# Side-chain substitutions in a nanobody against dodecin

Dodecin is a small flavin-binding protein that assembles into a hollow shell of twelve subunits. The site considered here combines part of its β-sheet with one face of the neighboring helix.

Target sequence: MAVLKVIEVLSNSDKSWEDATKKAVKEASKTVKNIRSVYVQDQSAIVNGDDVTEFRVALKLTFEVK

Starting nanobody, 120 residues: QVQLQESGGGLVQAGGSLRLSCAASGSTSGILVMGWYRQAPGKEREQVAGITYNGRTDYADSVKGRFTISRDNDTVYLQMNSLKPEDTAVYYCAAARFFLSFSGTEYDYWGQGTQVTVSS

The predicted pose of the binder on its target:
């Protein structure tokens, strides 16, 4: 019987929320195996002057443990 | 490159209080979590407290109810109340650009440490 677990991950990017999400999965995969899905819980951004300079994501990663 | 500078350490009587500060400077964009660690002589460095950019906090069991971590922009504080001799250690500030649970986060940047000494 497979067990699914969920962990919270925070990541960012200077390009986009999509890039931040992709980077988070790659980085998490170095220590978390069998990642099956990502739920995007929150998206936020940092504004400096008139520019968005950082895209932040709070994610729930679901992975399989046997 | 990020530089972390701790301040606020010193000598204090048991039962007393200290407030540590950690100022981050340099390329601080992208720091998502900051924390405090401590190392007593002859012991391994241990986590004391951590705080994420979205306000999540965690504390070691030995300091819960006595210590409070907080953040104001690029500065992180550790309010230490009801200090005990066993809190004596060098306290280090740490920061990371990726958060994977408090126990699973590898910190990228570390300060030089500030000494806290609690006398009986």
């Amino acid at each position: 019987m497979a067990v699914l677990k969920v962990i919270e991950v925070l990541s960012n990017s200077d390009k986009s929320w999509e890039d931040a999400t992709k980077k988070a999965v790659k980085e998490a995969s170095k220590t978390v195996k069998n990642i099956r899905s990502v739920y995007v819980q929150d998206q936020s951004a940092i504004v400096n002057g008139d520019d968005v300079t950082e895209f932040r994501v709070a994610l729930k990663l679901t992975f399989e443990v046997k | 490159q990020v530089q972390l500078q701790e301040s606020g350490g010193g000598l204090v009587q048991a039962g007393g209080s200290l407030r540590l500060s950690c100022a981050a400077s340099g390329s601080t964009s992208g720091i998502l979590v900051m924390g405090w660690y401590r190392q007593a002589p002859g012991k391994e460095r241990e986590q004391v407290a951590g705080i994420t950019y979205n306000g999540r906090t965690d504390y070691a069991d030995s300091v819960k109810g006595r210590f409070t971590i907080s953040r104001d922009n690029d500065t992180v504080y550790l309010q230490m109340n009801s200090l005990k001799p066993e809190d004596t250690a060098v306290y280090y500030c740490a920061a990371a650009r990726f958060f994977l649970s408090f126990s699973g986060t590898e910190y990228d940047y570390w300060g030089q440490g500030t000494q806290v000494t609690v006398s009986s």

Numbering runs sequentially along each chain and follows no antibody scheme. All structures and outcomes here are computational predictions, judged at the interface, and none has been measured.

In the starting model, the nanobody's CDR1 lies by target Leu10, Ser11, Asn12, Glu54 and Arg56, while CDR2 meets target Glu8, Leu10 and Arg56. CDR3 runs along the strand carrying target Leu10 and reaches the helix at Ala24, Glu27 and Ala28. Each step makes substitutions in the parent, the best design up to that point, and is compared with it.

## Step 1: Phe98Tyr and Phe99Leu

Together, Phe98Tyr and Phe99Leu in CDR3 rank worse than the parent. Binder Phe98 sits between strand and helix, against target Val9, Ser11, Ala24, Glu27 and Ala28, while Phe99 rests on target Leu10 and shares a main-chain hydrogen bond with it. The variant cannot be placed reliably, and the loss cannot be assigned to either substitution.

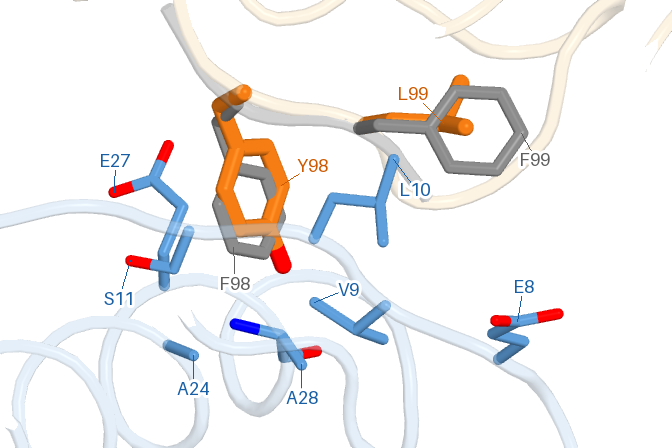
Phe98Tyr and Phe99Leu near target Val9, Leu10, Ala24 and Glu27, with old side chains gray, new ones orange and target residues blue. Here and below, any dashes link polar atoms that lie close in one sampled model; only those that persist from model to model count as bonds in the text.

## Step 2: Leu32Tyr

Leu32Tyr in CDR1 is predicted to be severely damaging. The leucine nestles among target Leu10, Ser11, Asn12 and Arg56, whereas the tyrosine variant has no dependable docked position. A long, rigid ring may simply not fit this space, and the parent stays.

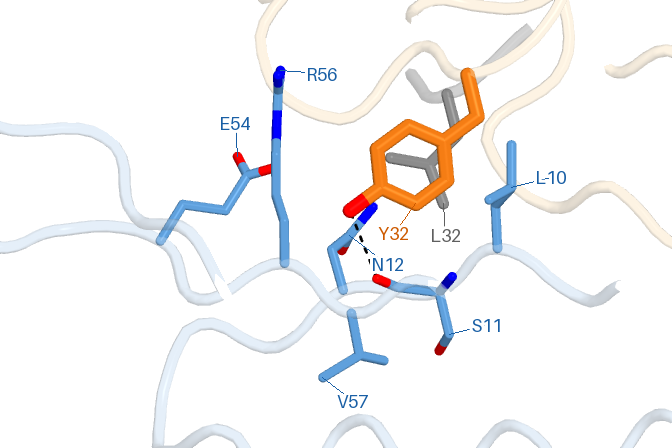
Leu32Tyr with target Leu10, Ser11, Asn12 and Arg56.

## Step 3: Val33Ala

Val33Ala in CDR1 ranks better and enters the parent. Neither side chain makes lasting contact with dodecin, so the contacts offer no explanation. An indirect effect on how the loops settle is possible.

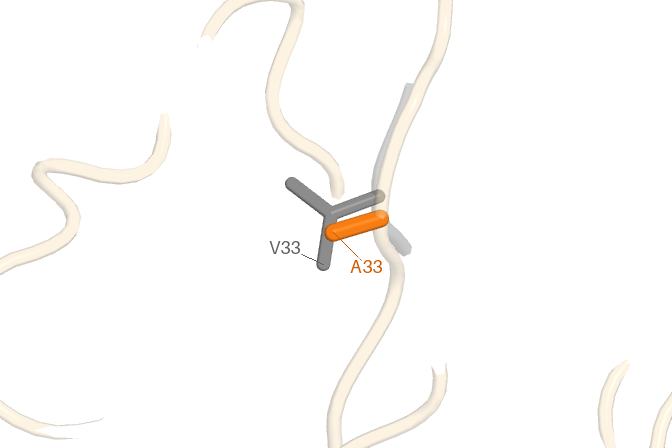
Val33Ala, with no target residue near enough to be drawn.

## Step 4: Tyr53Phe

Tyr53Phe in CDR2 is expected to hurt and is dropped. Both rings lie against target Leu10 and Arg56. Only the hydroxyl is removed, which suggests that a polar tip suits this spot beside an arginine, although no specific hydrogen bond accounts for it.

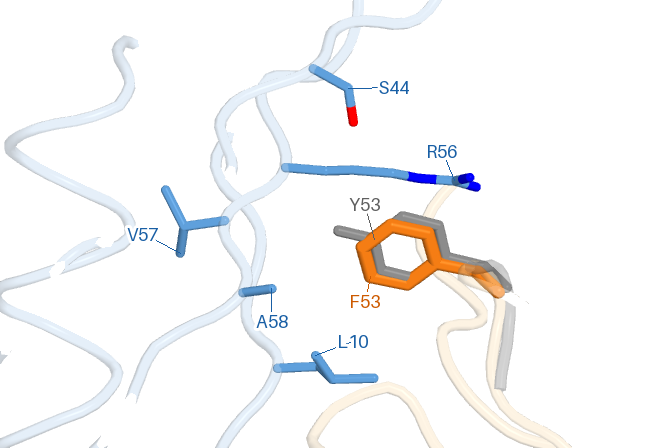
Tyr53Phe beside target Leu10, Ser44 and Arg56.

## Step 5: Arg97Glu

Arg97Glu in CDR3 is predicted to be tolerated, ranking about level with the parent, which is retained. Either residue only grazes target Asn12, perhaps explaining why a charge reversal matters so little. The backbone of binder Gly30 also loses its hydrogen bond to target Glu54, at no evident net cost.

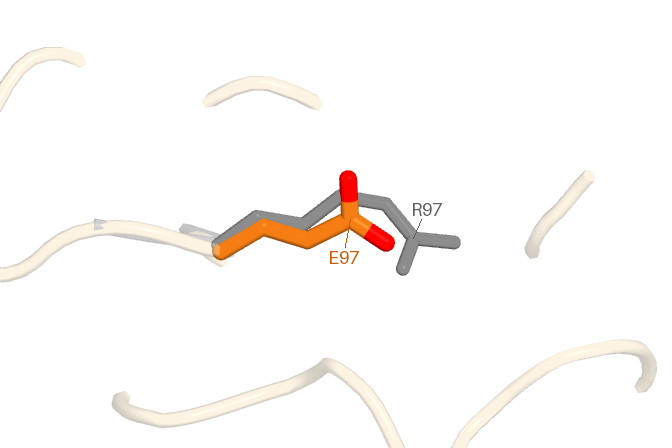
Arg97Glu, with no target residue within drawing range.

## Step 6: Tyr53Trp and Phe98Tyr

Combining Tyr53Trp with Phe98Tyr ranks far worse. The parent's rings cover target Leu10 and Arg56 from position 53 and the seam between strand and helix from position 98. With both enlarged, no trustworthy complex emerges. Crowding is plausible, but this pair does not reveal where.

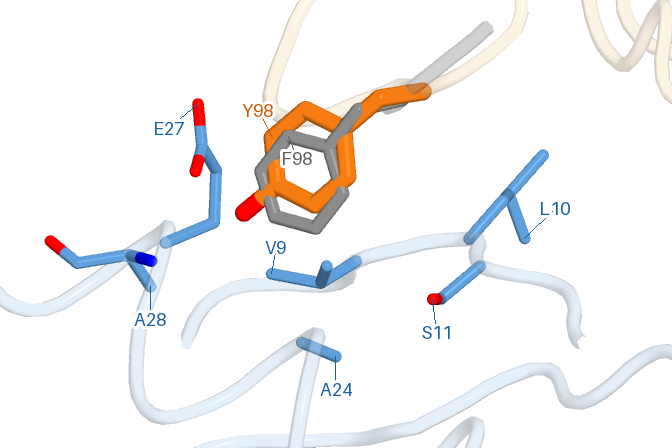
Phe98Tyr among target Val9, Ser11, Ala24, Glu27 and Ala28.

## Step 7: Tyr53Ser

Tyr53Ser is predicted to be damaging, so tyrosine stays. Serine scarcely reaches target Leu10 and Arg56, which the ring covered, and binder Asn54 now leans on Leu10 without making up the loss. A hydroxyl apparently does not suffice without the ring beneath it.

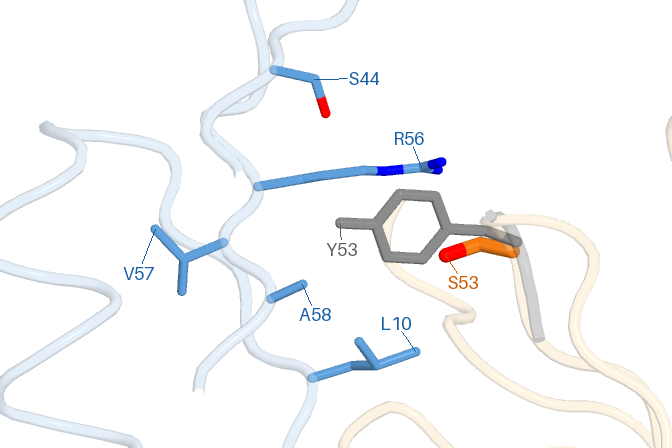
Tyr53Ser near target Leu10, Arg56 and Ala58.

## Step 8: Asn54Arg and Glu106Pro

Asn54Arg in CDR2 and Glu106Pro in CDR3 are together expected to help, and both are carried forward. Binder Asn54 only brushed target Glu8, Leu10 and Ala58; arginine forms salt bridges with Glu8 and Asp42 and lies against Ala58. Binder Pro106 just reaches target Glu27, where the glutamate had no steady partner.

Elsewhere, binder Ser101 settles on target Glu8 and hydrogen-bonds to its backbone, binder Phe102 meets target Ile7, and binder Arg56 loses its packing against Glu8. A long cation suits this acidic patch, and proline may stiffen CDR3, but the two contributions cannot be separated here.

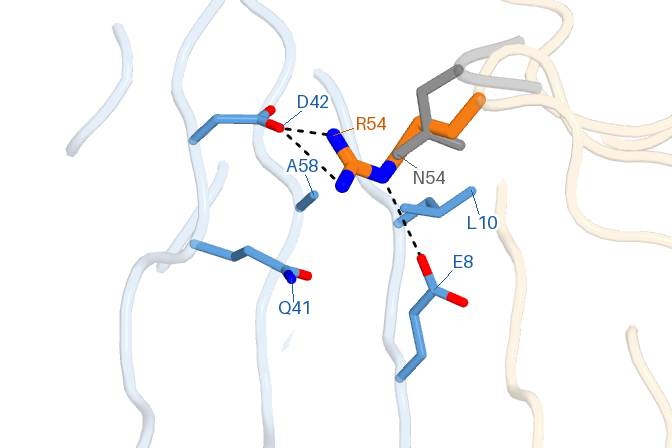
Asn54Arg with target Glu8, Leu10, Asp42 and Ala58.

## Step 9: Phe102Tyr

Phe102Tyr in CDR3 is predicted to be advantageous and joins the parent. The ring keeps its place on target Ile7 and Phe63, and binder Phe99 gains contact with target Glu8. Tyrosine may preserve the hydrophobic packing while offering a more polar edge to solvent, though the contacts show no partner for its hydroxyl.

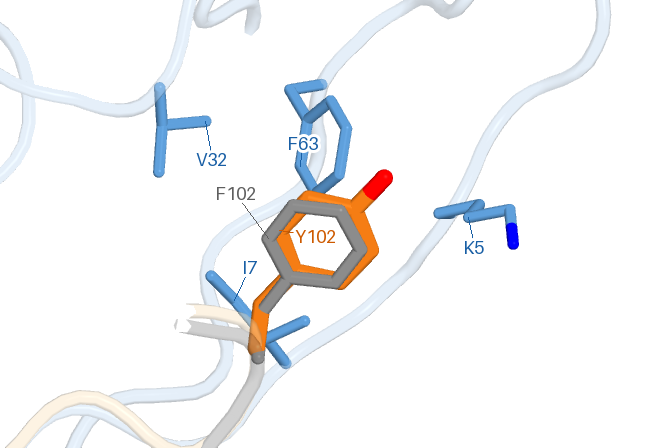
Phe102Tyr beside target Lys5, Ile7, Val32 and Phe63.

## Step 10: Phe98His

Phe98His is expected to hurt badly and is not kept. Histidine hydrogen-bonds to target Ser11 and still touches Glu27, but gives up the packing on Val9, Ala24 and Ala28. Binder Leu100 shifts from target Ile7 and Val32 toward Val9 and Ala28, and the backbone of binder Arg97 bonds to target Asn12. The new polar contacts seem a poor exchange for a phenyl ring in a largely nonpolar recess.

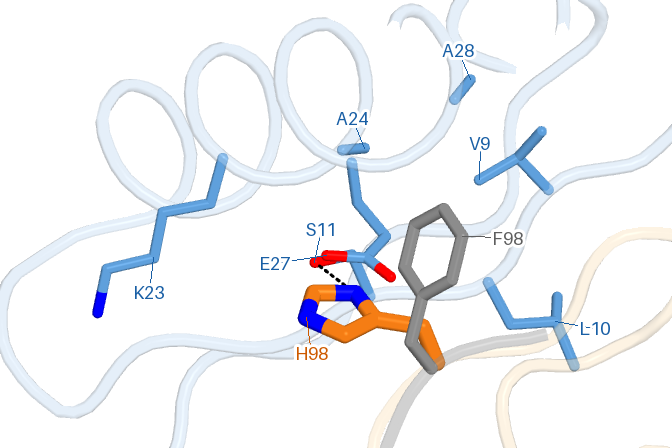
Phe98His among target Val9, Ser11, Ala24, Glu27 and Ala28.

## Step 11: Leu32Tyr and Phe99Leu

Leu32Tyr paired with Phe99Leu ranks far below the parent. Both original side chains bear on target Leu10, with binder Phe99 also reaching target Glu8, and the variant has no reliable binding geometry. Leu32Tyr alone did much the same in step 2, so this says little about position 99.

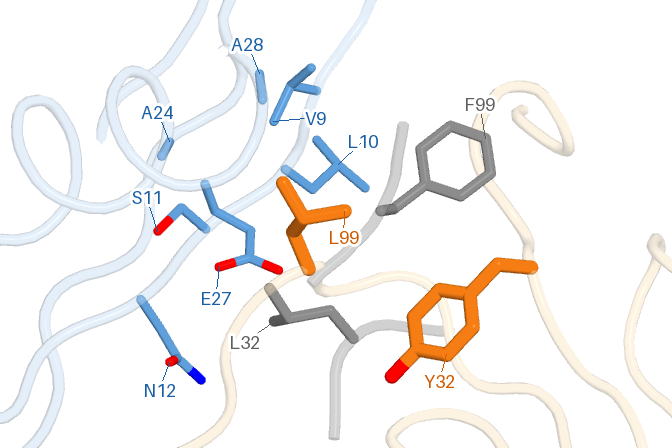
Phe99Leu and Leu32Tyr near target Val9, Leu10, Ser11 and Asn12.

## Step 12: Phe99Leu

On its own, Phe99Leu is predicted to be severely damaging. Leucine retains the main-chain hydrogen bond and packing with target Leu10 but no longer touches Glu8. Binder Arg54 also comes off Leu10, while binder Leu100 gains target Ala28. Hydrophobicity alone appears insufficient, and the flat ring may be needed to span Glu8 and Leu10.

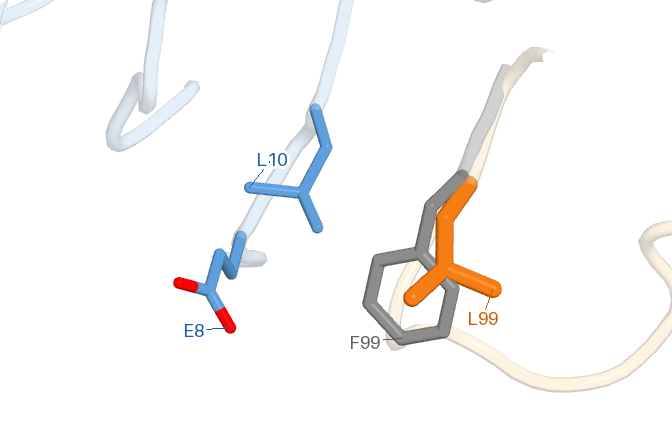
Phe99Leu beside target Glu8 and Leu10.

## Step 13: Tyr53His

Tyr53His ranks worse, leaving the parent unchanged. Histidine still lies on target Leu10 and Arg56. In CDR1, the backbone of binder Ser29 gains a hydrogen bond to target Arg56, while Gly30 loses its bond to target Glu54. A smaller polar ring seems not to reproduce tyrosine's fit.

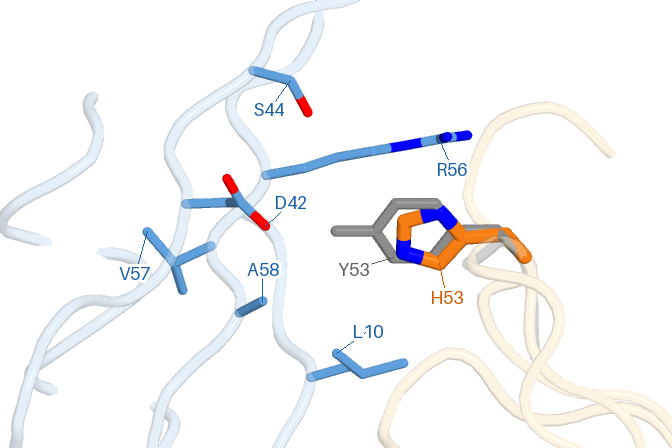
Tyr53His near target Leu10, Asp42, Ser44 and Arg56.

## Step 14: Gly30Ser and Phe99Arg

Gly30Ser with Phe99Arg is expected to hurt substantially, and neither is kept. Binder Ser30 retains the backbone hydrogen bond to target Asn12 but not to Glu54, and binder Ser29 bonds to target Arg56. Binder Arg99 keeps the main-chain bond and packing with target Leu10, yet loses contact with Glu8 despite their opposite charges. Binder Leu100 moves from target Ile7 and Val32 to Val9. Losing the ring would fit step 12, but either substitution could contribute.

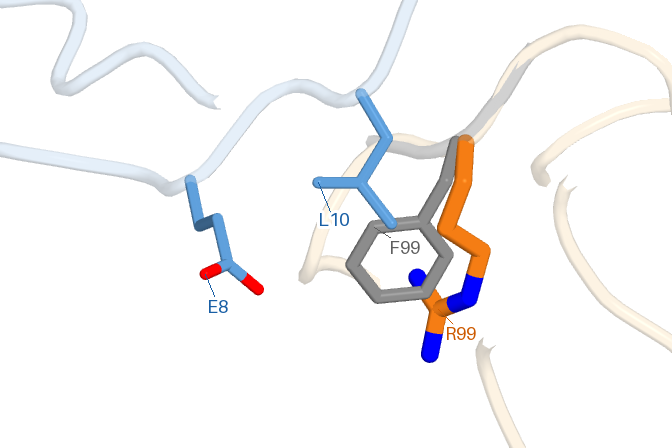
Phe99Arg beside target Glu8 and Leu10.

## Step 15: Tyr53Trp

Tyr53Trp alone ranks worse and is set aside. The indole stays on target Arg56 but loses Leu10, so a larger ring does not mean better coverage. With phenylalanine, serine and histidine also falling short, tyrosine's particular combination of shape and polar tip seems to matter.

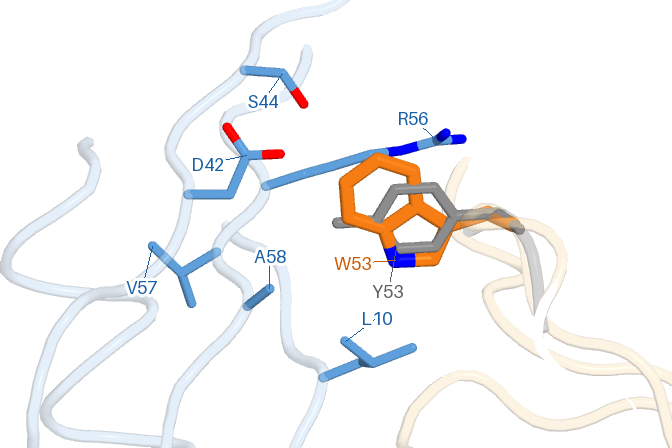
Tyr53Trp near target Leu10, Arg56 and Ala58.

## Step 16: Ser103Pro

Ser103Pro in CDR3 is predicted to be strongly advantageous and is adopted. Serine hydrogen-bonded to target Thr31, near the end of the helix, and proline packs against that residue instead. The gain comes even though binder Arg54 loses its salt bridge to target Glu8 and binder Leu100 leaves target Ile7. Proline may hold the loop in a favorable shape while supplying a nonpolar surface for the threonine.

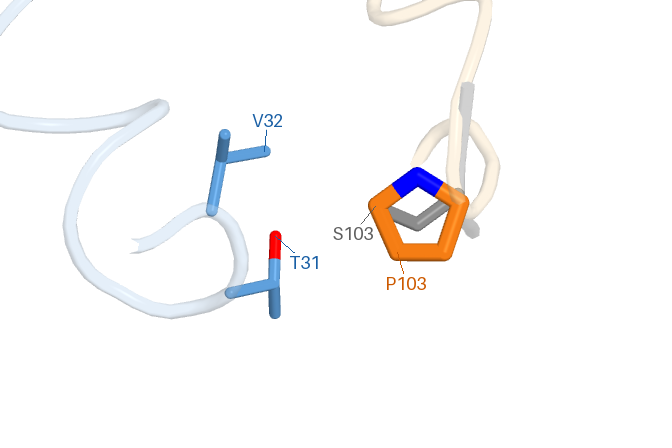
Ser103Pro beside target Thr31 and Val32.

## Step 17: Arg54Gly

Arg54Gly is expected to hurt, so arginine remains. Glycine has no lasting contact with dodecin, forfeiting the salt bridge to target Asp42 and the packing on Leu10, Asp42 and Ala58. Binder Leu100 also loses target Val32. This supports a useful role for the arginine, though glycine's flexibility may add to the penalty.

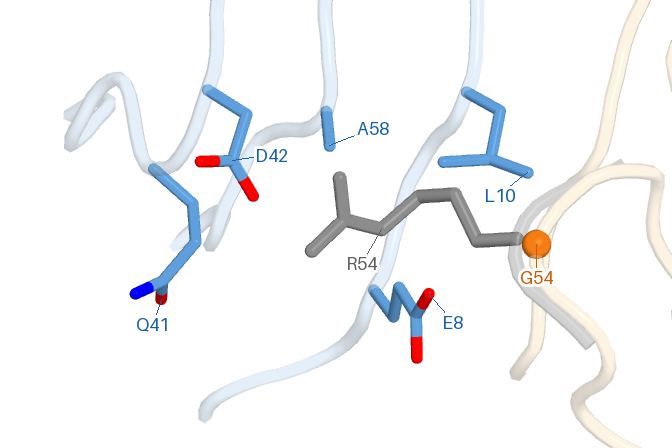
Arg54Gly with target Glu8, Leu10, Asp42 and Ala58.

## Step 18: Phe99Ser

Phe99Ser ranks worse and is discarded. Serine keeps the main-chain bond and contact with target Leu10 but loses Glu8. That glutamate instead forms a salt bridge with binder Arg54 and packs against binder Arg56, while binder Leu100 trades target Val32 for Val9. These adjustments might soften the loss, but every replacement at position 99 has given up the ring's contact with Glu8.

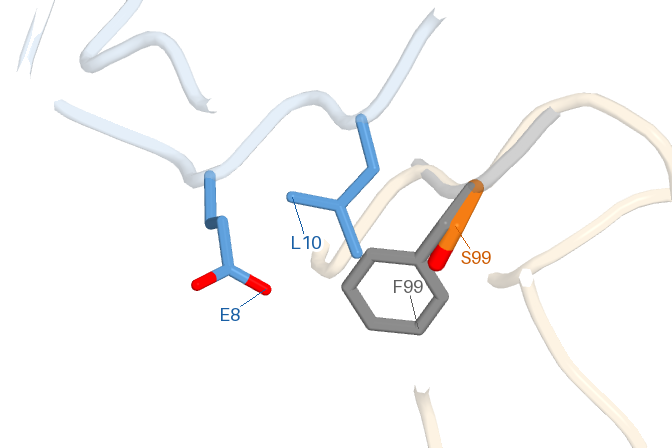
Phe99Ser beside target Glu8 and Leu10.

## The resulting design

The best design overall comes from step 16 and carries Val33Ala, Asn54Arg, Phe102Tyr, Ser103Pro and Glu106Pro. It ranks far better than the starting nanobody, and its interface is predicted with confidence.

Final sequence: QVQLQESGGGLVQAGGSLRLSCAASGSTSGILAMGWYRQAPGKEREQVAGITYRGRTDYADSVKGRFTISRDNDTVYLQMNSLKPEDTAVYYCAAARFFLSYPGTPYDYWGQGTQVTVSS

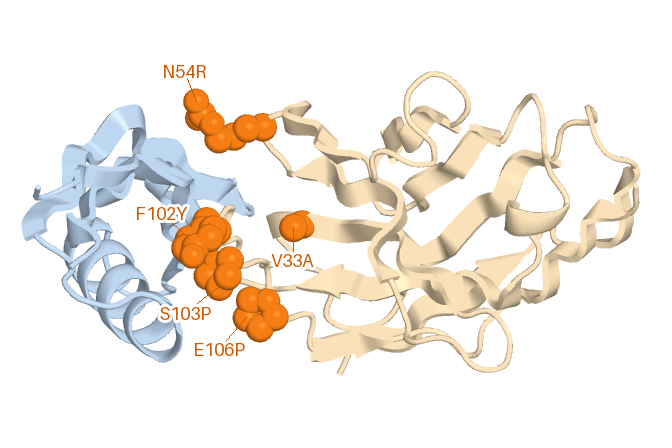
The final complex, with dodecin pale blue, the nanobody pale orange and side chains that differ from the start shown as orange spheres.

## What dodecin asks of a binder

The predictions favor a binder centered on target Leu10, surrounding it with leucine at binder position 32, tyrosine at 53 and phenylalanine at 99, alongside Thr52. Main-chain hydrogen bonds run from binder Phe99 and Ser101 to target Leu10 and Glu8, and from binder Gly30 to target Asn12 and Glu54. The acidic patch suits arginines, with binder Arg54 paired to target Asp42 and binder Arg56 to target Glu8.

Toward the helix, the models favor nonpolar packing: binder Phe98 among target Val9, Ala24 and Ala28, binder Leu100 on target Val32, and proline at 103 on target Thr31. Tyrosine at 102 is preferred over phenylalanine against target Ile7 and Phe63. Alanine at 33 is favored without direct contact, while proline at 106 was never tested alone.

The predictions argue against a bulky ring at 32, histidine at 98, removing the ring at 99, stripping the side chain from 54, and any of the tested replacements for Tyr53. At this site, an added hydrogen bond or salt bridge is not expected to make up for the loss of a well-fitted ring.